# Antibody variants against the head-tail connector protein

The target, head-tail connector protein: MAETELLDDVKEFMKIDGDEENVTVKSLVMAAKPFIYSKTNYRFDYFKDLEGKPMENAQALLALKMLCLHWYENREPVGSGELIAMSLNSMIIHLQIEYGGFDYAAI

The starting antibody Fv: VH: QVQLVQSGAEVKKPGSSVKVSCKASGYTFTDHYMHWVRQAPGQGLEWIGVIDPEDGGTAYNQKFKGRATITADKSTSTAYMELSSLRSEDTAVYYCARLYYSYGLFVFLFDVWGQGTLVTVSS VL: QIQLTQSPSSLSASVGDRVTITCSASSSINFFYWYQQKPGKAPKAWIYKASNLVSGVPSRFSGSGSGTDYTLTISSLQPEDFATYYCQQSQIPYVTFGGGTKVEIK

All structures and binding outcomes here are computed predictions, not laboratory measurements.

## H:D52L + H:Y101D

The first variant changes two heavy-chain residues (H: and L: mark the antibody's heavy and light chains, each numbered sequentially; target residues have no prefix). H:Asp52 in CDR-H2 forms a salt bridge with Lys26. H:Tyr101 in CDR-H3 lies against Met30 and hydrogen-bonds to its backbone.

The modelled interaction gets much weaker, so the starting design remains the parent sequence. No reliable complex is predicted. Leucine cannot pair with a charge, and aspartate lacks tyrosine's ring and donor hydroxyl, so either mutation could be responsible.

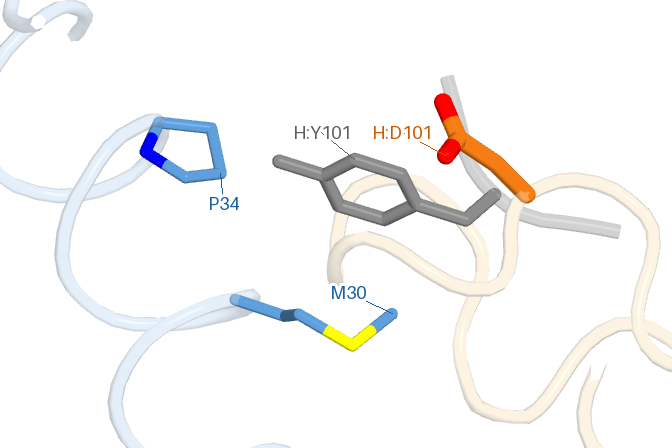
H:Y101D overlaid on the parent's pose near Met30 and Pro34, with the old side chain gray, the new one orange and target residues blue. Here and below, any dashes link polar atoms that lie close in one sampled model; the text counts only contacts that most of the models share.

## H:F108V + L:F31E

H:Phe108 in CDR-H3 covers Met30 and Ala31 on a target helix, while L:Phe31 in CDR-L1 meets Ala31 and Trp71.

This variant is less likely to bind, by the model, and is dropped. Its placement on the target is uncertain. Valine may leave a gap, and glutamate may bring a charge into a nonpolar patch, where shedding its water would be costly.

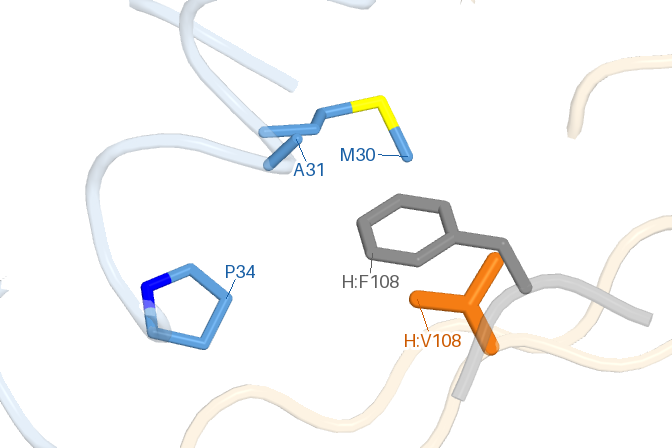
H:F108V beside target Met30, Ala31 and Pro34.

## H:G57S + H:G104D

Two glycines acquire side chains. H:Gly57 in CDR-H2 only grazes Val23, and H:Gly104 in CDR-H3 makes no consistent contact with the target.

The calculation strongly favors the pair, which becomes part of the parent sequence. H:Ser57 rests against Asn22 and Val23 and hydrogen-bonds to the Val23 backbone. H:Asp104 forms a salt bridge with Arg43, and the unchanged H:Asp55 gains a hydrogen bond to Asn22. Both mutations plausibly help by supplying partners for polar groups, although their shares cannot be separated here.

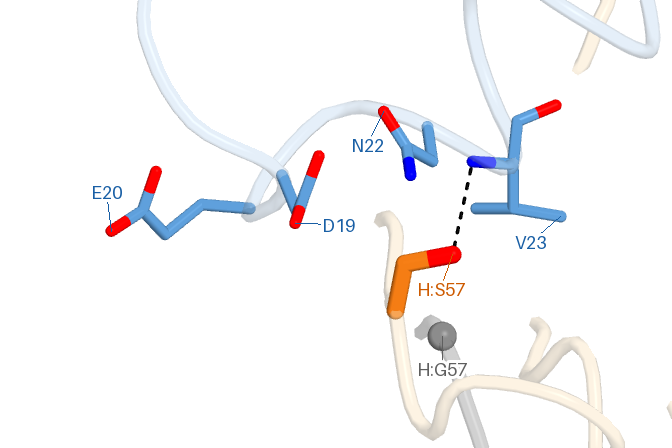
H:G57S with target Asp19, Glu20, Asn22 and Val23.

## L:N30T

L:Asn30 in CDR-L1 makes only glancing contact with Phe35 and Trp71.

With threonine, the modelled interaction is essentially unchanged, and the parent sequence keeps asparagine. L:Thr30 sits more firmly against Phe35, perhaps through its methyl group, but the closer fit brings no evident benefit.

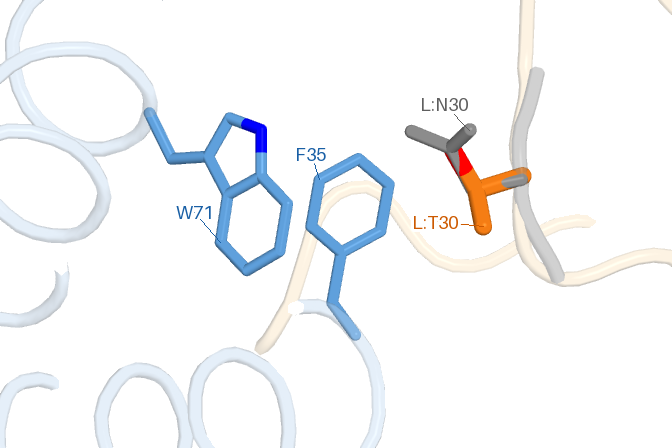
L:N30T next to target Phe35 and Trp71.

## H:D104Q

H:Asp104, the salt-bridge partner of Arg43, is exchanged for a longer, neutral amide.

The modelled interaction gets weaker, so aspartate stays. H:Gln104 finds no lasting contact with the target. Because this mutation stands alone, it shows that the calculation values the aspartate, probably for its charge. Polarity alone does not seem to be enough.

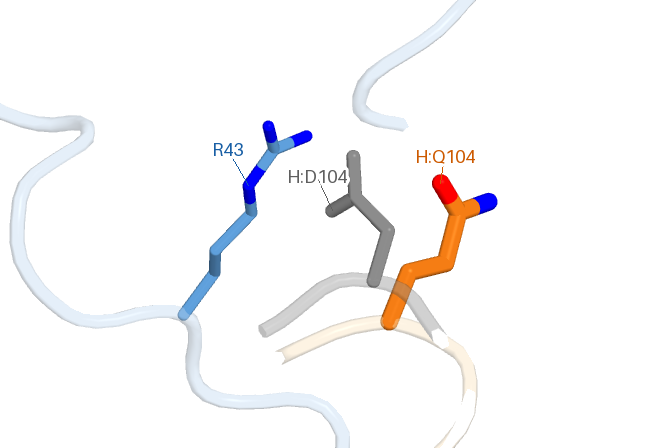
H:D104Q and target Arg43.

## H:A59N + H:F106I

H:Ala59 in CDR-H2 brushes Val23 and Thr24. H:Phe106 in CDR-H3 lies against Pro34 and Phe35.

The combination is disfavored by the calculation and set aside. H:Asn59 remains as peripheral as the alanine, while H:Ile106 retains Pro34 but loses Phe35. The missing aromatic contact is the likelier cause, though a cost from the asparagine cannot be excluded.

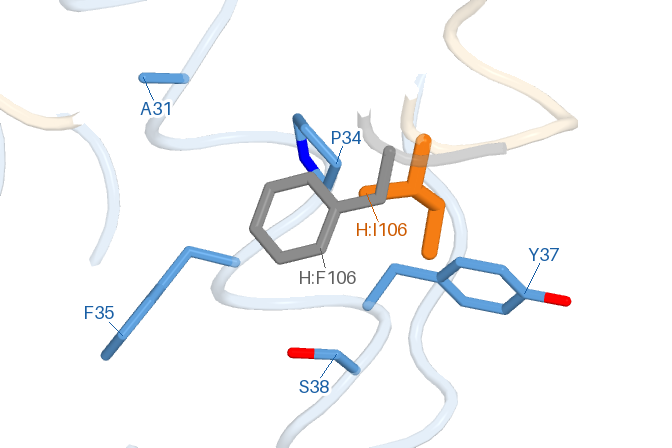
H:F106I among target Ala31, Pro34, Phe35, Tyr37 and Ser38.

## L:N30G

This mutation removes the side chain of L:Asn30, which lightly touches Phe35 and Trp71.

By the model, binding becomes less likely, and asparagine is retained. L:Gly30 has only a faint contact with Val78. Since threonine is tolerated, the amide itself seems dispensable. Glycine may make the loop too flexible, or offer too little surface.

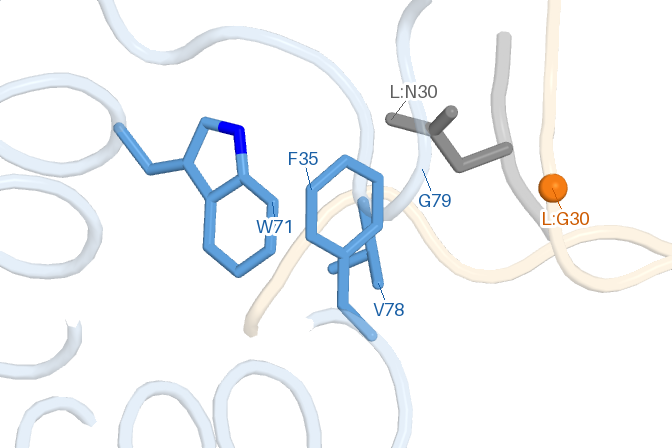
L:N30G with target Phe35, Trp71, Val78 and Gly79.

## L:I92Y + L:Y94N

Both positions lie in CDR-L3. In the parent sequence, L:Ile92 contacts Ser27 and Leu28, and L:Tyr94 leans on Arg75.

The calculation has no clear preference, so neither mutation is kept. L:Tyr92 additionally reaches Ala31 and Trp71, and L:Pro93 gains contact with Ser27, but L:Asn94 hardly reaches Arg75. A gain at one position may offset a loss at the other, or both may matter little.

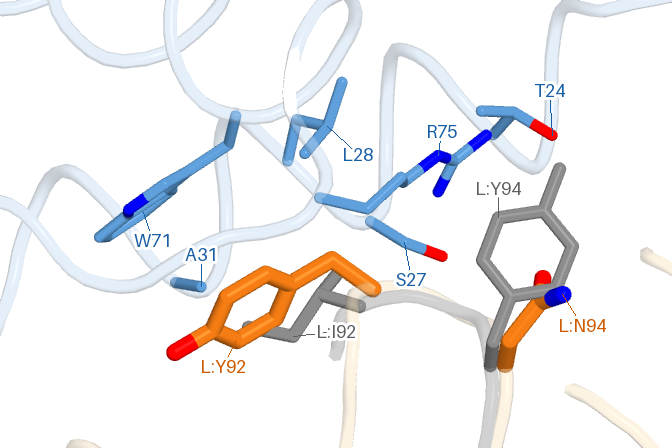
L:I92Y + L:Y94N with target Thr24, Ser27, Leu28, Ala31, Trp71 and Arg75.

## H:S57R + H:F106Q

H:Ser57 fits against Asn22 and Val23 and bonds to the latter's backbone. H:Phe106 presents its ring to Pro34 and Phe35.

The variant is far less likely to bind, by the model, and is discarded. With no dependable structure, the reasons are conjecture: arginine may be too bulky for serine's place, and polar glutamine seems a poor partner for nonpolar rings.

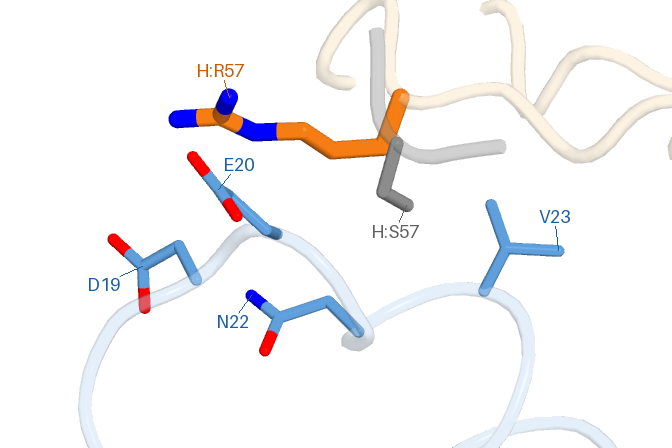
H:S57R near target Asp19, Glu20, Asn22 and Val23.

## H:T58V + H:Y101V

H:Thr58 in CDR-H2 skims Glu20 and Val23. H:Tyr101 engages Met30 through both packing and a backbone hydrogen bond.

The calculation strongly disfavors this pair, leaving the parent sequence as it is. The model settles on no convincing binding mode. Valine, like aspartate earlier, can reproduce neither the reach nor the hydroxyl of H:Tyr101. That points to the tyrosine, although both variants carry a second mutation.

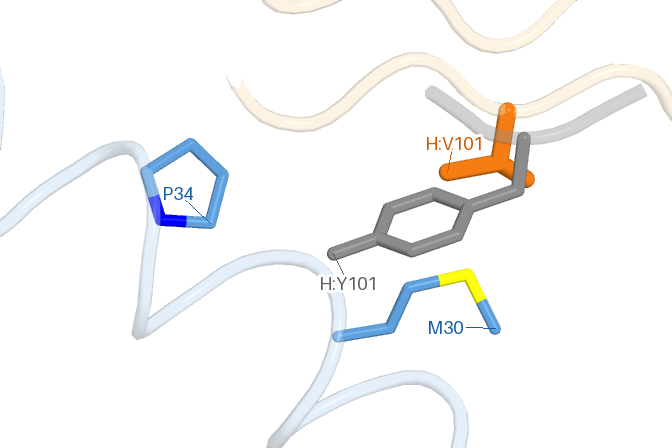
H:Y101V beside target Met30 and Pro34.

## H:Y33F

H:Tyr33 in CDR-H1 rests on Val23 and Met30. The mutation removes only its hydroxyl.

The modelled interaction gets stronger, and the variant becomes the parent sequence. H:Phe33 keeps these contacts and also meets Lys26 and Ser27. The tyrosine showed no hydrogen bond to the target, so removing its hydroxyl may let the ring settle closer without burying an unpaired polar group.

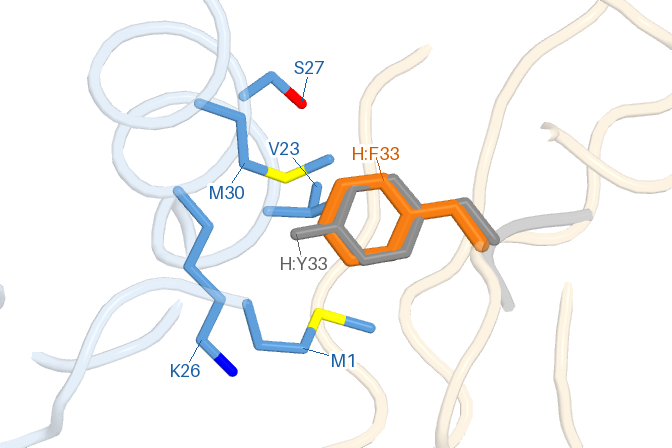
H:Y33F with target Met1, Val23, Lys26, Ser27 and Met30.

## L:Q91Y

In the current parent sequence, L:Gln91 in CDR-L3 is only just in contact with Arg75.

The tyrosine variant is about as likely to bind, by the model, and is not adopted. Its ring does lie against Arg75. As with L:N30T, more contact need not mean a stronger predicted interaction.

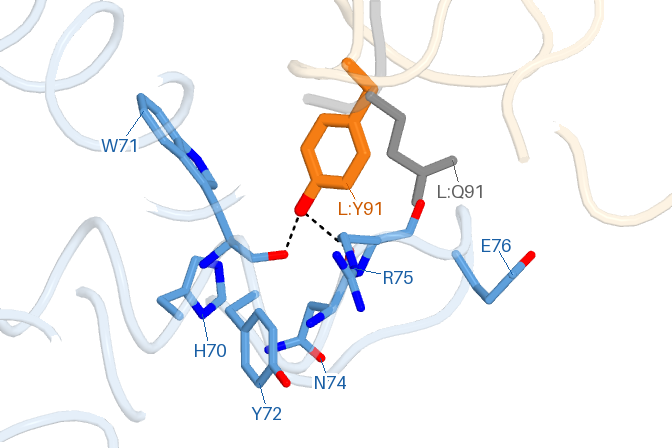
L:Q91Y near target His70, Trp71, Tyr72, Asn74, Arg75 and Glu76.

## H:F108M + L:I92P

H:Phe108 covers Met30 and Ala31, while L:Ile92 now contacts Ser27 on the same helix.

This pair is favored by the calculation, and both mutations enter the parent sequence. H:Met108 keeps the same partners, and L:Pro92 touches Ala31 as well as Ser27, although L:Tyr94 loses a hydrogen bond to Arg75. Flexible methionine may adapt better to the helix surface, and proline may stiffen CDR-L3 in a useful shape. Neither can be credited alone.

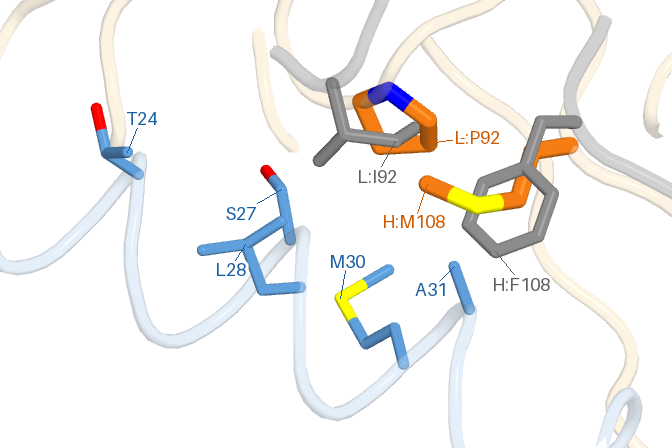
H:F108M + L:I92P with target Thr24, Ser27, Leu28, Met30 and Ala31.

## H:S57G + L:Q91N

Both original residues now hydrogen-bond to the target backbone: H:Ser57 at Val23, and L:Gln91 at Arg75. The serine also fits against Asn22 and Val23.

Shortening them weakens the modelled interaction, so the parent sequence stands. H:Gly57 and L:Asn91 merely graze Val23 and Arg75 respectively, and L:Pro92 loses Ala31. The lost hydrogen bonds are a plausible cause, consistent with the earlier gain when H:Ser57 arrived alongside H:Asp104.

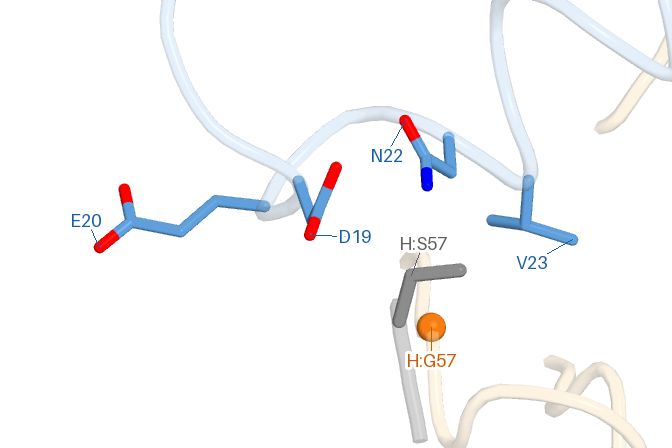
H:S57G beside target Asp19, Glu20, Asn22 and Val23.

## H:D55Y + H:M108F

H:Asp55 in CDR-H2 hydrogen-bonds to Asn22 and forms a salt bridge with Lys26. H:Met108, lying on Met30 and Ala31, returns to phenylalanine.

The calculation disfavors the variant, and it is not kept. H:Tyr55 trades those polar bonds for packing against Leu7, Asp19 and Asn22, while H:Phe108 retains methionine's partners. H:Ser57 gains hydrogen bonds to the Glu20 and Asn22 backbones, but H:Phe106 loses Phe35, L:Pro92 loses Ala31 and L:Tyr94 loses Arg75. The missing salt bridge and these wider losses probably outweigh the gains, and either mutation may contribute.

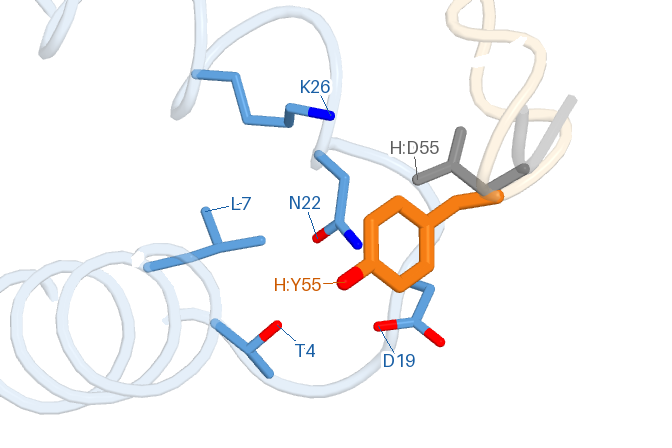
H:D55Y with target Thr4, Leu7, Asp19, Asn22 and Lys26.

## H:Y33F + H:G57S + H:G104D + H:F108M + L:I92P

The best design overall carries these five mutations. By the model, it is far more likely to bind than the start, and its interface is predicted with confidence.

Its sequence: VH: QVQLVQSGAEVKKPGSSVKVSCKASGYTFTDHFMHWVRQAPGQGLEWIGVIDPEDGSTAYNQKFKGRATITADKSTSTAYMELSSLRSEDTAVYYCARLYYSYDLFVMLFDVWGQGTLVTVSS VL: QIQLTQSPSSLSASVGDRVTITCSASSSINFFYWYQQKPGKAPKAWIYKASNLVSGVPSRFSGSGSGTDYTLTISSLQPEDFATYYCQQSQPPYVTFGGGTKVEIK

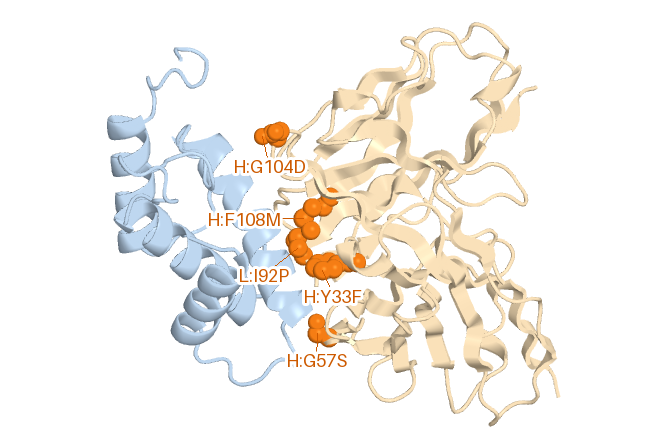
The final complex, with the target pale blue, the antibody pale orange and side chains that differ from the start as orange spheres.

## What this target wants from a binder

Along the target surface from Val23 to Phe35, the predictions favor closely fitting, largely nonpolar side chains. These include H:Phe33 over Val23 and Met30, and an aromatic H:Phe106 against Pro34 and Phe35. H:Met108 and L:Pro92 are favored as a pair around Ala31, which L:Phe31 also touches. H:Tyr101 appears especially important, offering Met30 both a ring and a hydrogen bond.

Around this core, the predictions favor acidic residues facing basic ones: H:Asp52 and H:Asp55 at Lys26, and H:Asp104 at Arg43, the only one of these tested alone. A small hydrogen-bonding residue, H:Ser57, suits the Val23 backbone. H:Tyr103 bonds to the Phe44 backbone but is never varied.

The light chain allows some latitude, as L:N30T and L:Q91Y change little. The calculations argue against glycine in place of L:Asn30, against removing the paired charges, and against replacing the core aromatics with short branched or polar side chains, though much of that evidence comes from paired mutations.